The target, a YbhB/YbcL family Raf kinase inhibitor-like protein from Eubacteriales: MINNYELQVRCIGLENNDIFPLENTGRGKDISPAFEFENLSPMAKTIAITLEDIKHPLFKNFTHWVIWNIPASKNIIGAIPHGKNVGILNNAIQGIAYGWHKYAGPKPPKGKQHQYRFTIYVLDNILSLSPNSTKRKFIKAARNHILQQATVIGRFE

The starting design, a 68-residue minibinder: DEEAARRTANRLRRLLRAYGFSRKTTAKSKRIVLNAWDDDAEEKLERHLDRIRSREQAQALVDLLFSQ

Predicted structure:
Amino acid sequence: MINNYELQVRCIGLENNDIFPLENTGRGKDISPAFEFENLSPMAKTIAITLEDIKHPLFKNFTHWVIWNIPASKNIIGAIPHGKNVGILNNAIQGIAYGWHKYAGPKPPKGKQHQYRFTIYVLDNILSLSPNSTKRKFIKAARNHILQQATVIGRFE
Amino acid sequence: DEEAARRTANRLRRLLRAYGFSRKTTAKSKRIVLNAWDDDAEEKLERHLDRIRSREQAQALVDLLFSQ
Repeated sequence: MINNYELQVRCIGLENNDIFPLENTGRGKDISPAFEFENLSPMAKTIAITLEDIKHPLFKNFTHWVIWNIPASKNIIGAIPHGKNVGILNNAIQGIAYGWHKYAGPKPPKGKQHQYRFTIYVLDNILSLSPNSTKRKFIKAARNHILQQATVIGRFE
Repeated sequence: DEEAARRTANRLRRLLRAYGFSRKTTAKSKRIVLNAWDDDAEEKLERHLDRIRSREQAQALVDLLFSQ
């Protein structure tokens, strides 16, 4: 059940529908951006993030990154370290996507602008889900625990 | 469906090996299909595989898969 306390998400360095900063892409440092939130549910326990290419020629939603069990807070740091378990985020888990247990930013073919969607999920629980899980398994485990959801879309070419 | 994804990924792997693609390229292609699987993509990807008659066409599919 989605509980709509109108979550406000700010992706630091990326305005909605604008161009990705180079550092957050595969043509630069390929580091995750920082996020800030307002109106987090008082029941919030964890936050999860996905990054998807929504203009991939073969896949409707091509997943670049999936991370879950980030402790709920009004801020999430950028440049989240690689690995299945992220100790500085209280052992948040990075799953299987194009980024294999890590953030992997946009790197579309030169001259071919793609659109990418960050989705923020605010959950009422901590998921018992192996890091060997894809976005599909994450959604199945999370769907009845989602309190709030918001997106930020960026472009890159 | 996970079983469909595995069948399609294995079919892709075999086809690319038959056209002489490296194990590195073949493994990355299989990983992309498995990790990014979308049930809507099955028909589209299988159609691409059905139409490949040359290394050049196989390379074109690899280029689409690596579009990220």

The site consisted mostly of target loops. One, from H56 to N61, offered hydrophobic P57, L58 and F59 to binder helices 3 and 4. Helix 2 lay against target F59, F62, I96 and W100, while the binder's tail reached target H64, Y98 and Y116. All structures and binding changes here were computed from modelled interfaces, not measured. Each round started from the best design so far, called the baseline.

## Round 1: L65->Q

Binder L65, in helix 4, rested against target L58 and F59. Replacing it with glutamine was predicted to be strongly unfavorable. No reliable pose emerged, probably because a polar amide suited this hydrophobic patch poorly.

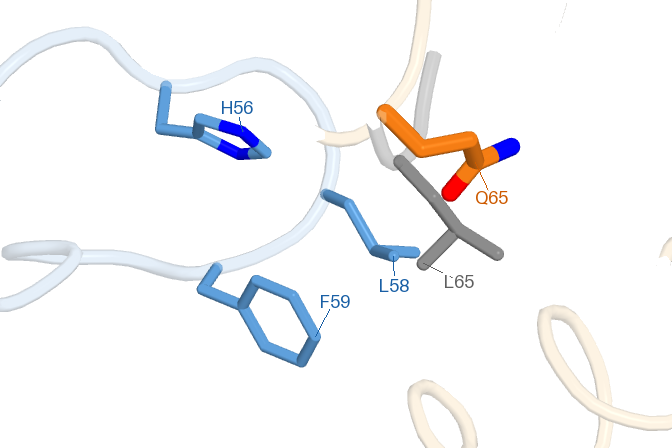
Binder L65->Q near target H56, L58 and F59, with the old side chain gray, the new one orange and target residues blue. Dashes in these pictures mark polar contacts in a single prediction; the discussion ignores those that don't recur across predictions.

## Round 2: R31->M, I32->L, L64->Y

In helix 2, binder R31 touched target W100, and I32 touched target F62. Binder L64, in helix 4, covered target P57 and L58 and hydrogen-bonded through its backbone to target H56. With these replacements, predicted affinity fell below the baseline. The binder could not be placed confidently. Tyrosine may have been too bulky, but its effect was not isolated.

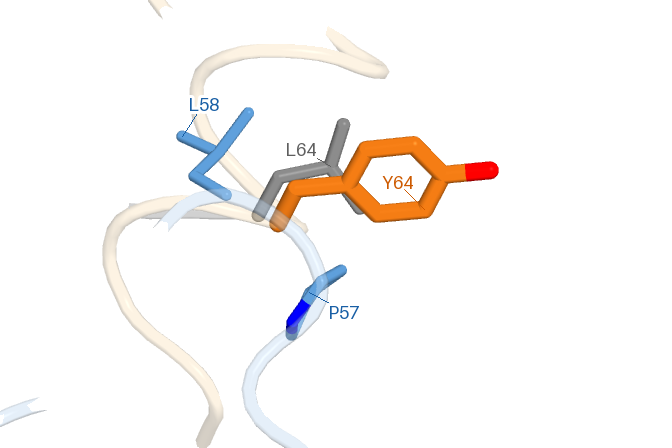
Binder L64->Y beside target P57 and L58.

## Round 3: K44->M, L61->I, L64->V

Binder K44 in helix 3 and L64 both contacted target L58, which L61 in helix 4 only grazed. Versus the baseline, the variant was predicted to bind about equally well and was not kept. Binder M44 spanned target L58 to K60, I61 met target L58, and V64 retained the leucine's packing partners. Added packing may have offset the hydrogen bonds lost at binder positions 35, 38 and 64.

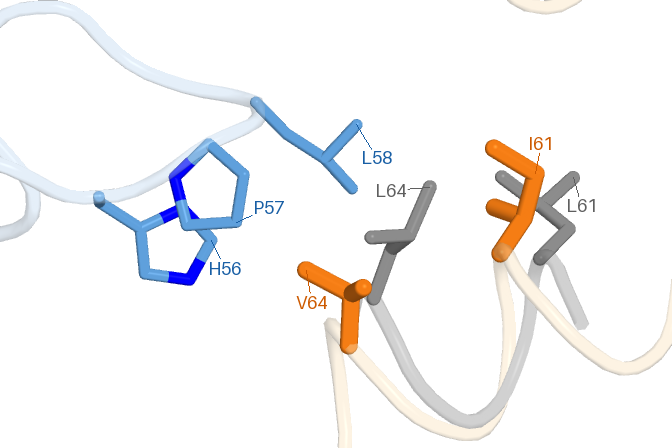
Binder L64->V and L61->I near target H56, P57 and L58.

## Round 4: D38->K

Binder D38, in the loop after helix 2, hydrogen-bonded to the backbone of target K60. Lysine here was computed to be unfavorable and gave no dependable pose. Reversing the charge near target K60 and K135 plausibly introduced repulsion.

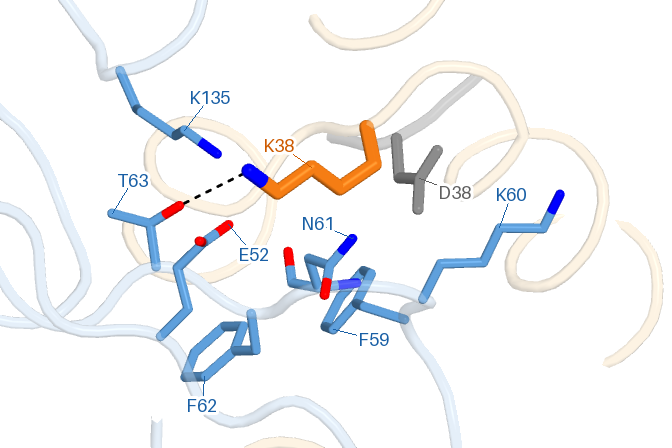
Binder D38->K with nearby target residues, including E52, K60 and K135.

## Round 5: R31->Q

Binder R31 leaned on target W100. With glutamine there, predicted affinity roughly matched the baseline, which stayed. Q31 kept that contact and binder K28 reached target Y98, while binder N35 lost target I96 and A97. The arginine's charge appeared dispensable.

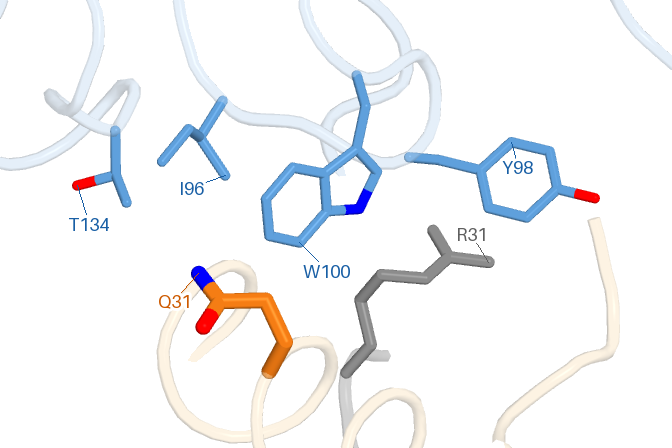
Binder R31->Q near target I96, Y98, W100 and T134.

## Round 6: A36->Q

Binder A36, at the end of helix 2, touched target F59 and F62. Versus the baseline, A36->Q was predicted to bind far better, and it was carried forward. Glutamine kept both aromatic contacts and added a hydrogen bond to the backbone of target T63. Binder W37 gained a backbone hydrogen bond to target R136, and binder L45 met target L58 and F59, although N35 lost target A97. Glutamine likely filled spare room, its methylenes lying along the rings and its amide finding a polar partner.

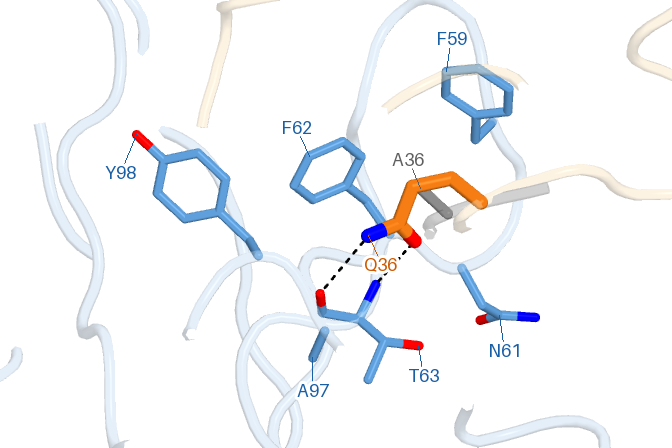
Binder A36->Q near target F59, F62 and T63.

## Round 7: Q36->R

Binder Q36 now linked target F59, F62 and T63. Arginine in its place was predicted to be highly unfavorable, and no convincing pose was found. A longer, charged side chain probably could not fit where the neutral amide had.

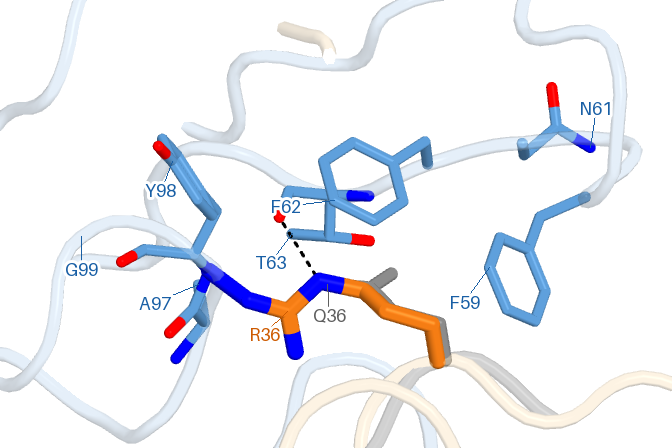
Binder Q36->R near target F59, F62, T63 and Y98.

## Round 8: A18->F

Binder A18, in helix 1, had no stable contact with the target. With phenylalanine, computed affinity stayed about level with the baseline, and the replacement was dropped. The ring found no partner either, presumably being too far from the interface.

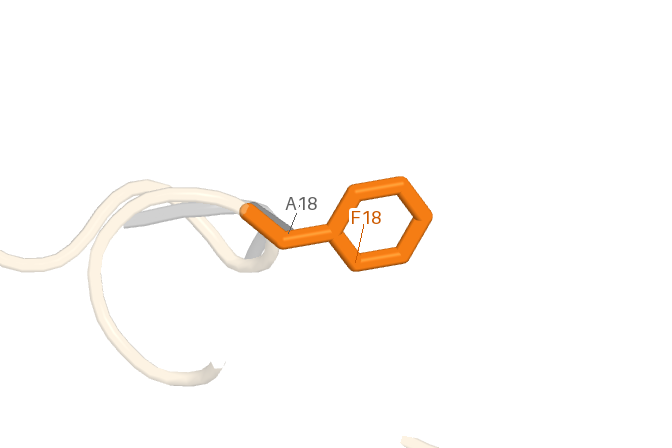
Binder A18->F, with no target residue close enough to draw.

## Round 9: D40->Y

Binder D40, in helix 3, formed a salt bridge with target K60. Versus the baseline, D40->Y was expected to bind about as well and was not adopted. Tyrosine lay across target L58, F59 and K60, apparently trading charge pairing for packing of similar value.

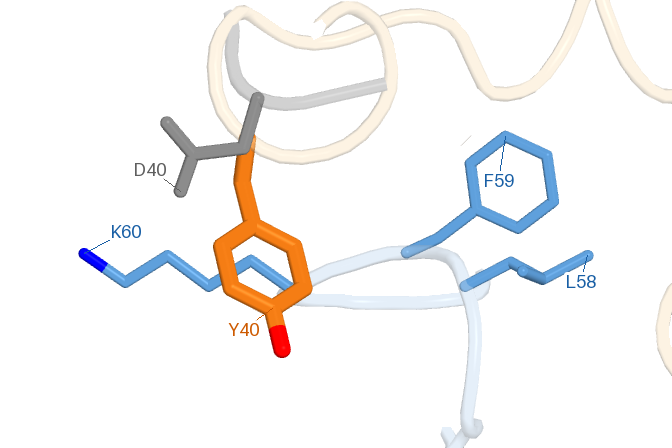
Binder D40->Y beside target L58, F59 and K60.

## Round 10: A41->K

Binder A41, in helix 3, sat against target F59. Lysine was modelled as strongly unfavorable. It touched target F59 and K60, but binder W37 and D38 lost their hydrogen bonds to the target, and L45 left target L58. Despite some new contacts elsewhere, the long side chain probably disturbed a close fit.

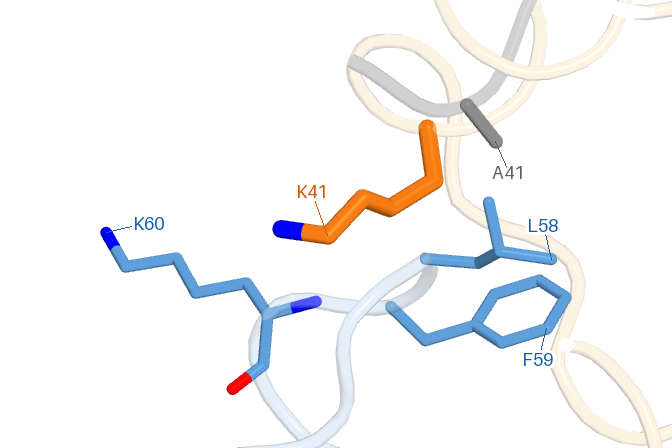
Binder A41->K beside target L58, F59 and K60.

## Round 11: N35->Y, D40->Q, L45->I

Binder N35 in helix 2 touched target I96. In helix 3, D40 paired with target K60, and L45 contacted target L58 and F59. With all three replaced, predicted affinity increased, making this the new baseline.

Binder Y35 spread over target I96, W100 and T134. Q40 stayed against target K60 and hydrogen-bonded to the backbone of target L58, while I45 kept only target F59. Binder K44 gained a hydrogen bond to the backbone of target P57. Broader aromatic packing and the new bonds may both have helped, but no single replacement could be credited.

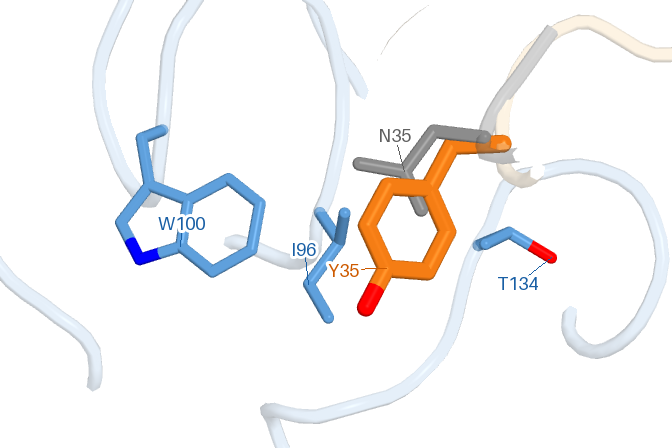
Binder N35->Y near target I96, W100 and T134.

## Round 12: L64->A

Binder L64 still engaged target H56, P57 and L58. Versus the baseline, L64->A was predicted to bind far worse. Alanine made no lasting contact, the pose shifted, and binder Q40 and K44 lost their hydrogen bonds to the target. Since valine had been tolerated alongside other replacements, this position seemed to need moderate hydrophobic bulk.

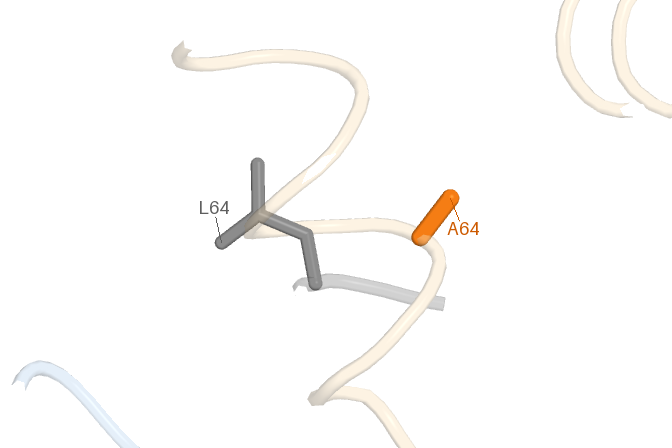
Binder L64->A, with the old binder overlaid on the new pose and no target residue near enough to draw.

## Round 13: W37->L

Binder loop residue W37 hydrogen-bonded through its backbone to target R136. Leucine was predicted to be unfavorable. It only brushed target F59 and R136, and the bonds from binder Q40 and K44 disappeared again. A backbone contact does not itself explain a side-chain preference, though tryptophan may have supported the loop's shape.

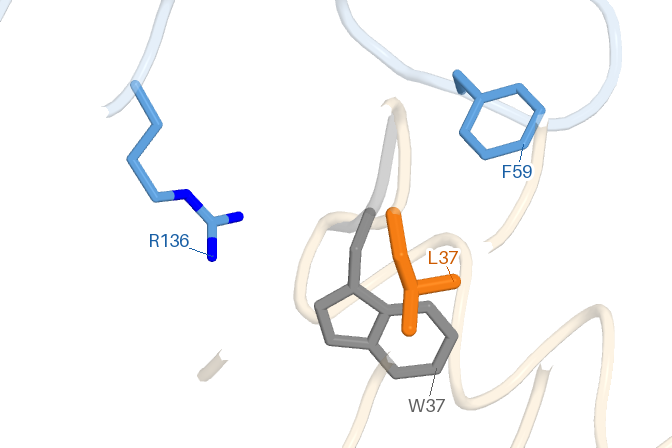
Binder W37->L near target F59 and R136.

## Round 14: A41->G, S67->A, Q68->I

Binder A41 touched target F59. In the tail, S67 contacted target H56, P57 and P109, and Q68 hydrogen-bonded to target H64, Y98 and Y116. With these replacements, predicted affinity dropped far below the baseline, leaving no trustworthy pose. Losing either the alanine's methyl or the glutamine's amide could have contributed.

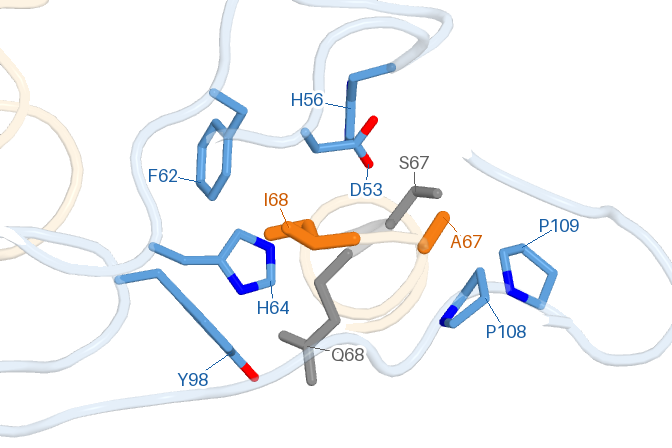
Binder Q68->I and S67->A near target H56, H64, Y98 and P109.

## Round 15: A41->G

This time only binder A41, against target F59, was replaced. Versus the baseline, the glycine variant was predicted to bind far worse, with no reliable placement. Glycine removes a packing methyl and tends to destabilize helices, and either effect could have mattered. This replacement alone could account for the previous result.

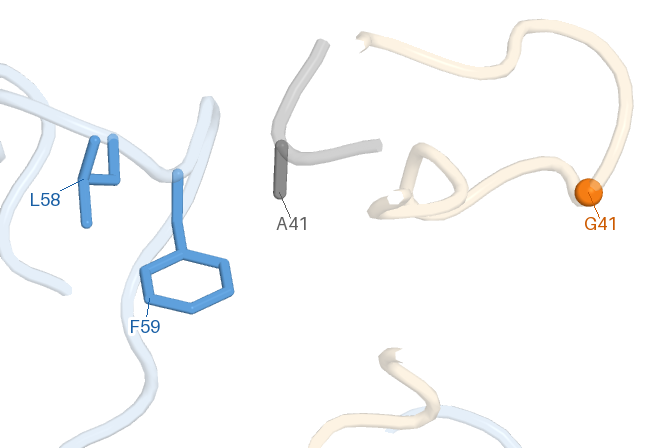
Binder A41->G overlaid on the earlier design's pose, beside target L58 and F59.

## Round 16: I45->V, L65->F, S67->T

Binder I45 touched target F59, L65 touched target L58 and F59, and S67 met target H56, P57 and P109. The combination was computed to be strongly unfavorable. In a shifted pose, V45 lost steady contact, F65 met target F59 and F62, and the T67 backbone bonded to target R136. The larger ring may have forced the move, though the replacements were not separated.

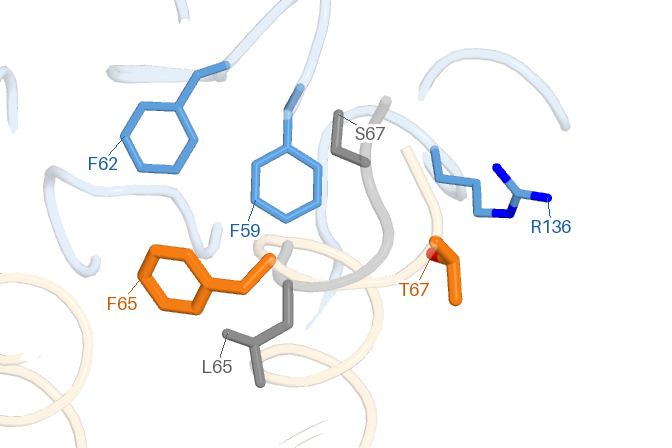
Binder S67->T and L65->F near target F59, F62 and R136, with the old binder overlaid on the new pose.

## Round 17: S67->A

Binder S67 rested on target P57 and P109, its backbone bonded to target H56. With alanine, predicted affinity approximately matched the baseline, which was retained. All those contacts survived, suggesting that the hydroxyl contributed little.

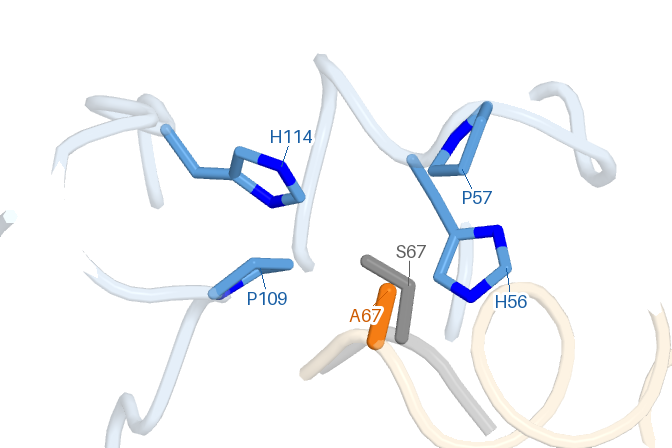
Binder S67->A near target H56, P57, P109 and H114.

## Round 18: Y35->M, Q36->L, L64->N

Binder Y35 covered target I96, W100 and T134, Q36 engaged target F59, F62 and T63, and L64 lay on target P57 and L58. Versus the baseline, the variant was predicted to bind far worse. M35 lost target T134, and L36 lost target F59 and the hydrogen bond to target T63. N64 kept its contacts but put an amide on a hydrophobic surface, while binder Q40 and K44 lost their hydrogen bonds. Any of these changes could have contributed.

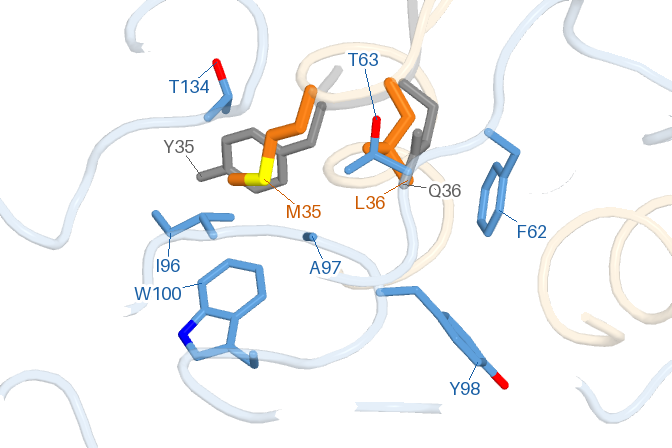
Binder Q36->L and Y35->M near target F62, T63, I96, W100 and T134.

## The resulting design

The best design came from round 11 and was predicted to bind far better than the start. It carried N35->Y, A36->Q, D40->Q and L45->I: DEEAARRTANRLRRLLRAYGFSRKTTAKSKRIVLYQWDDQAEEKIERHLDRIRSREQAQALVDLLFSQ

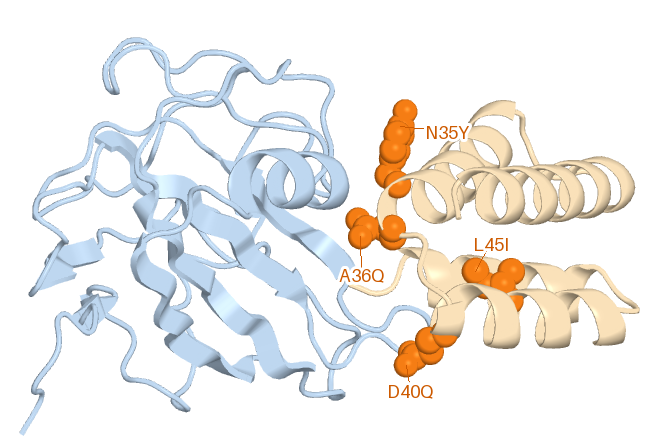
The final complex, with the target pale blue, the binder pale orange and side chains that differ from the start as orange spheres.

The predictions favored closely fitted hydrophobic packing around target P57, L58 and F59: leucines at binder positions 64 and 65, and alanine at 41, where both lysine and glycine cost heavily. At binder position 36 they favored glutamine, which combined packing on aromatic rings with a hydrogen bond to the target backbone. Binder Y35, Q40 and I45 were favored as a group, and W37 and D38 were worth preserving. Binder Q68 made hydrogen bonds but was never tested alone, while positions 18, 31, 40 and 67 each tolerated a single replacement.

The changes to avoid, by these predictions, were positive charge at binder positions 36, 38 or 41, a polar side chain at 65, and trimming the side chain at 37, 41 or, as far as alanine, 64.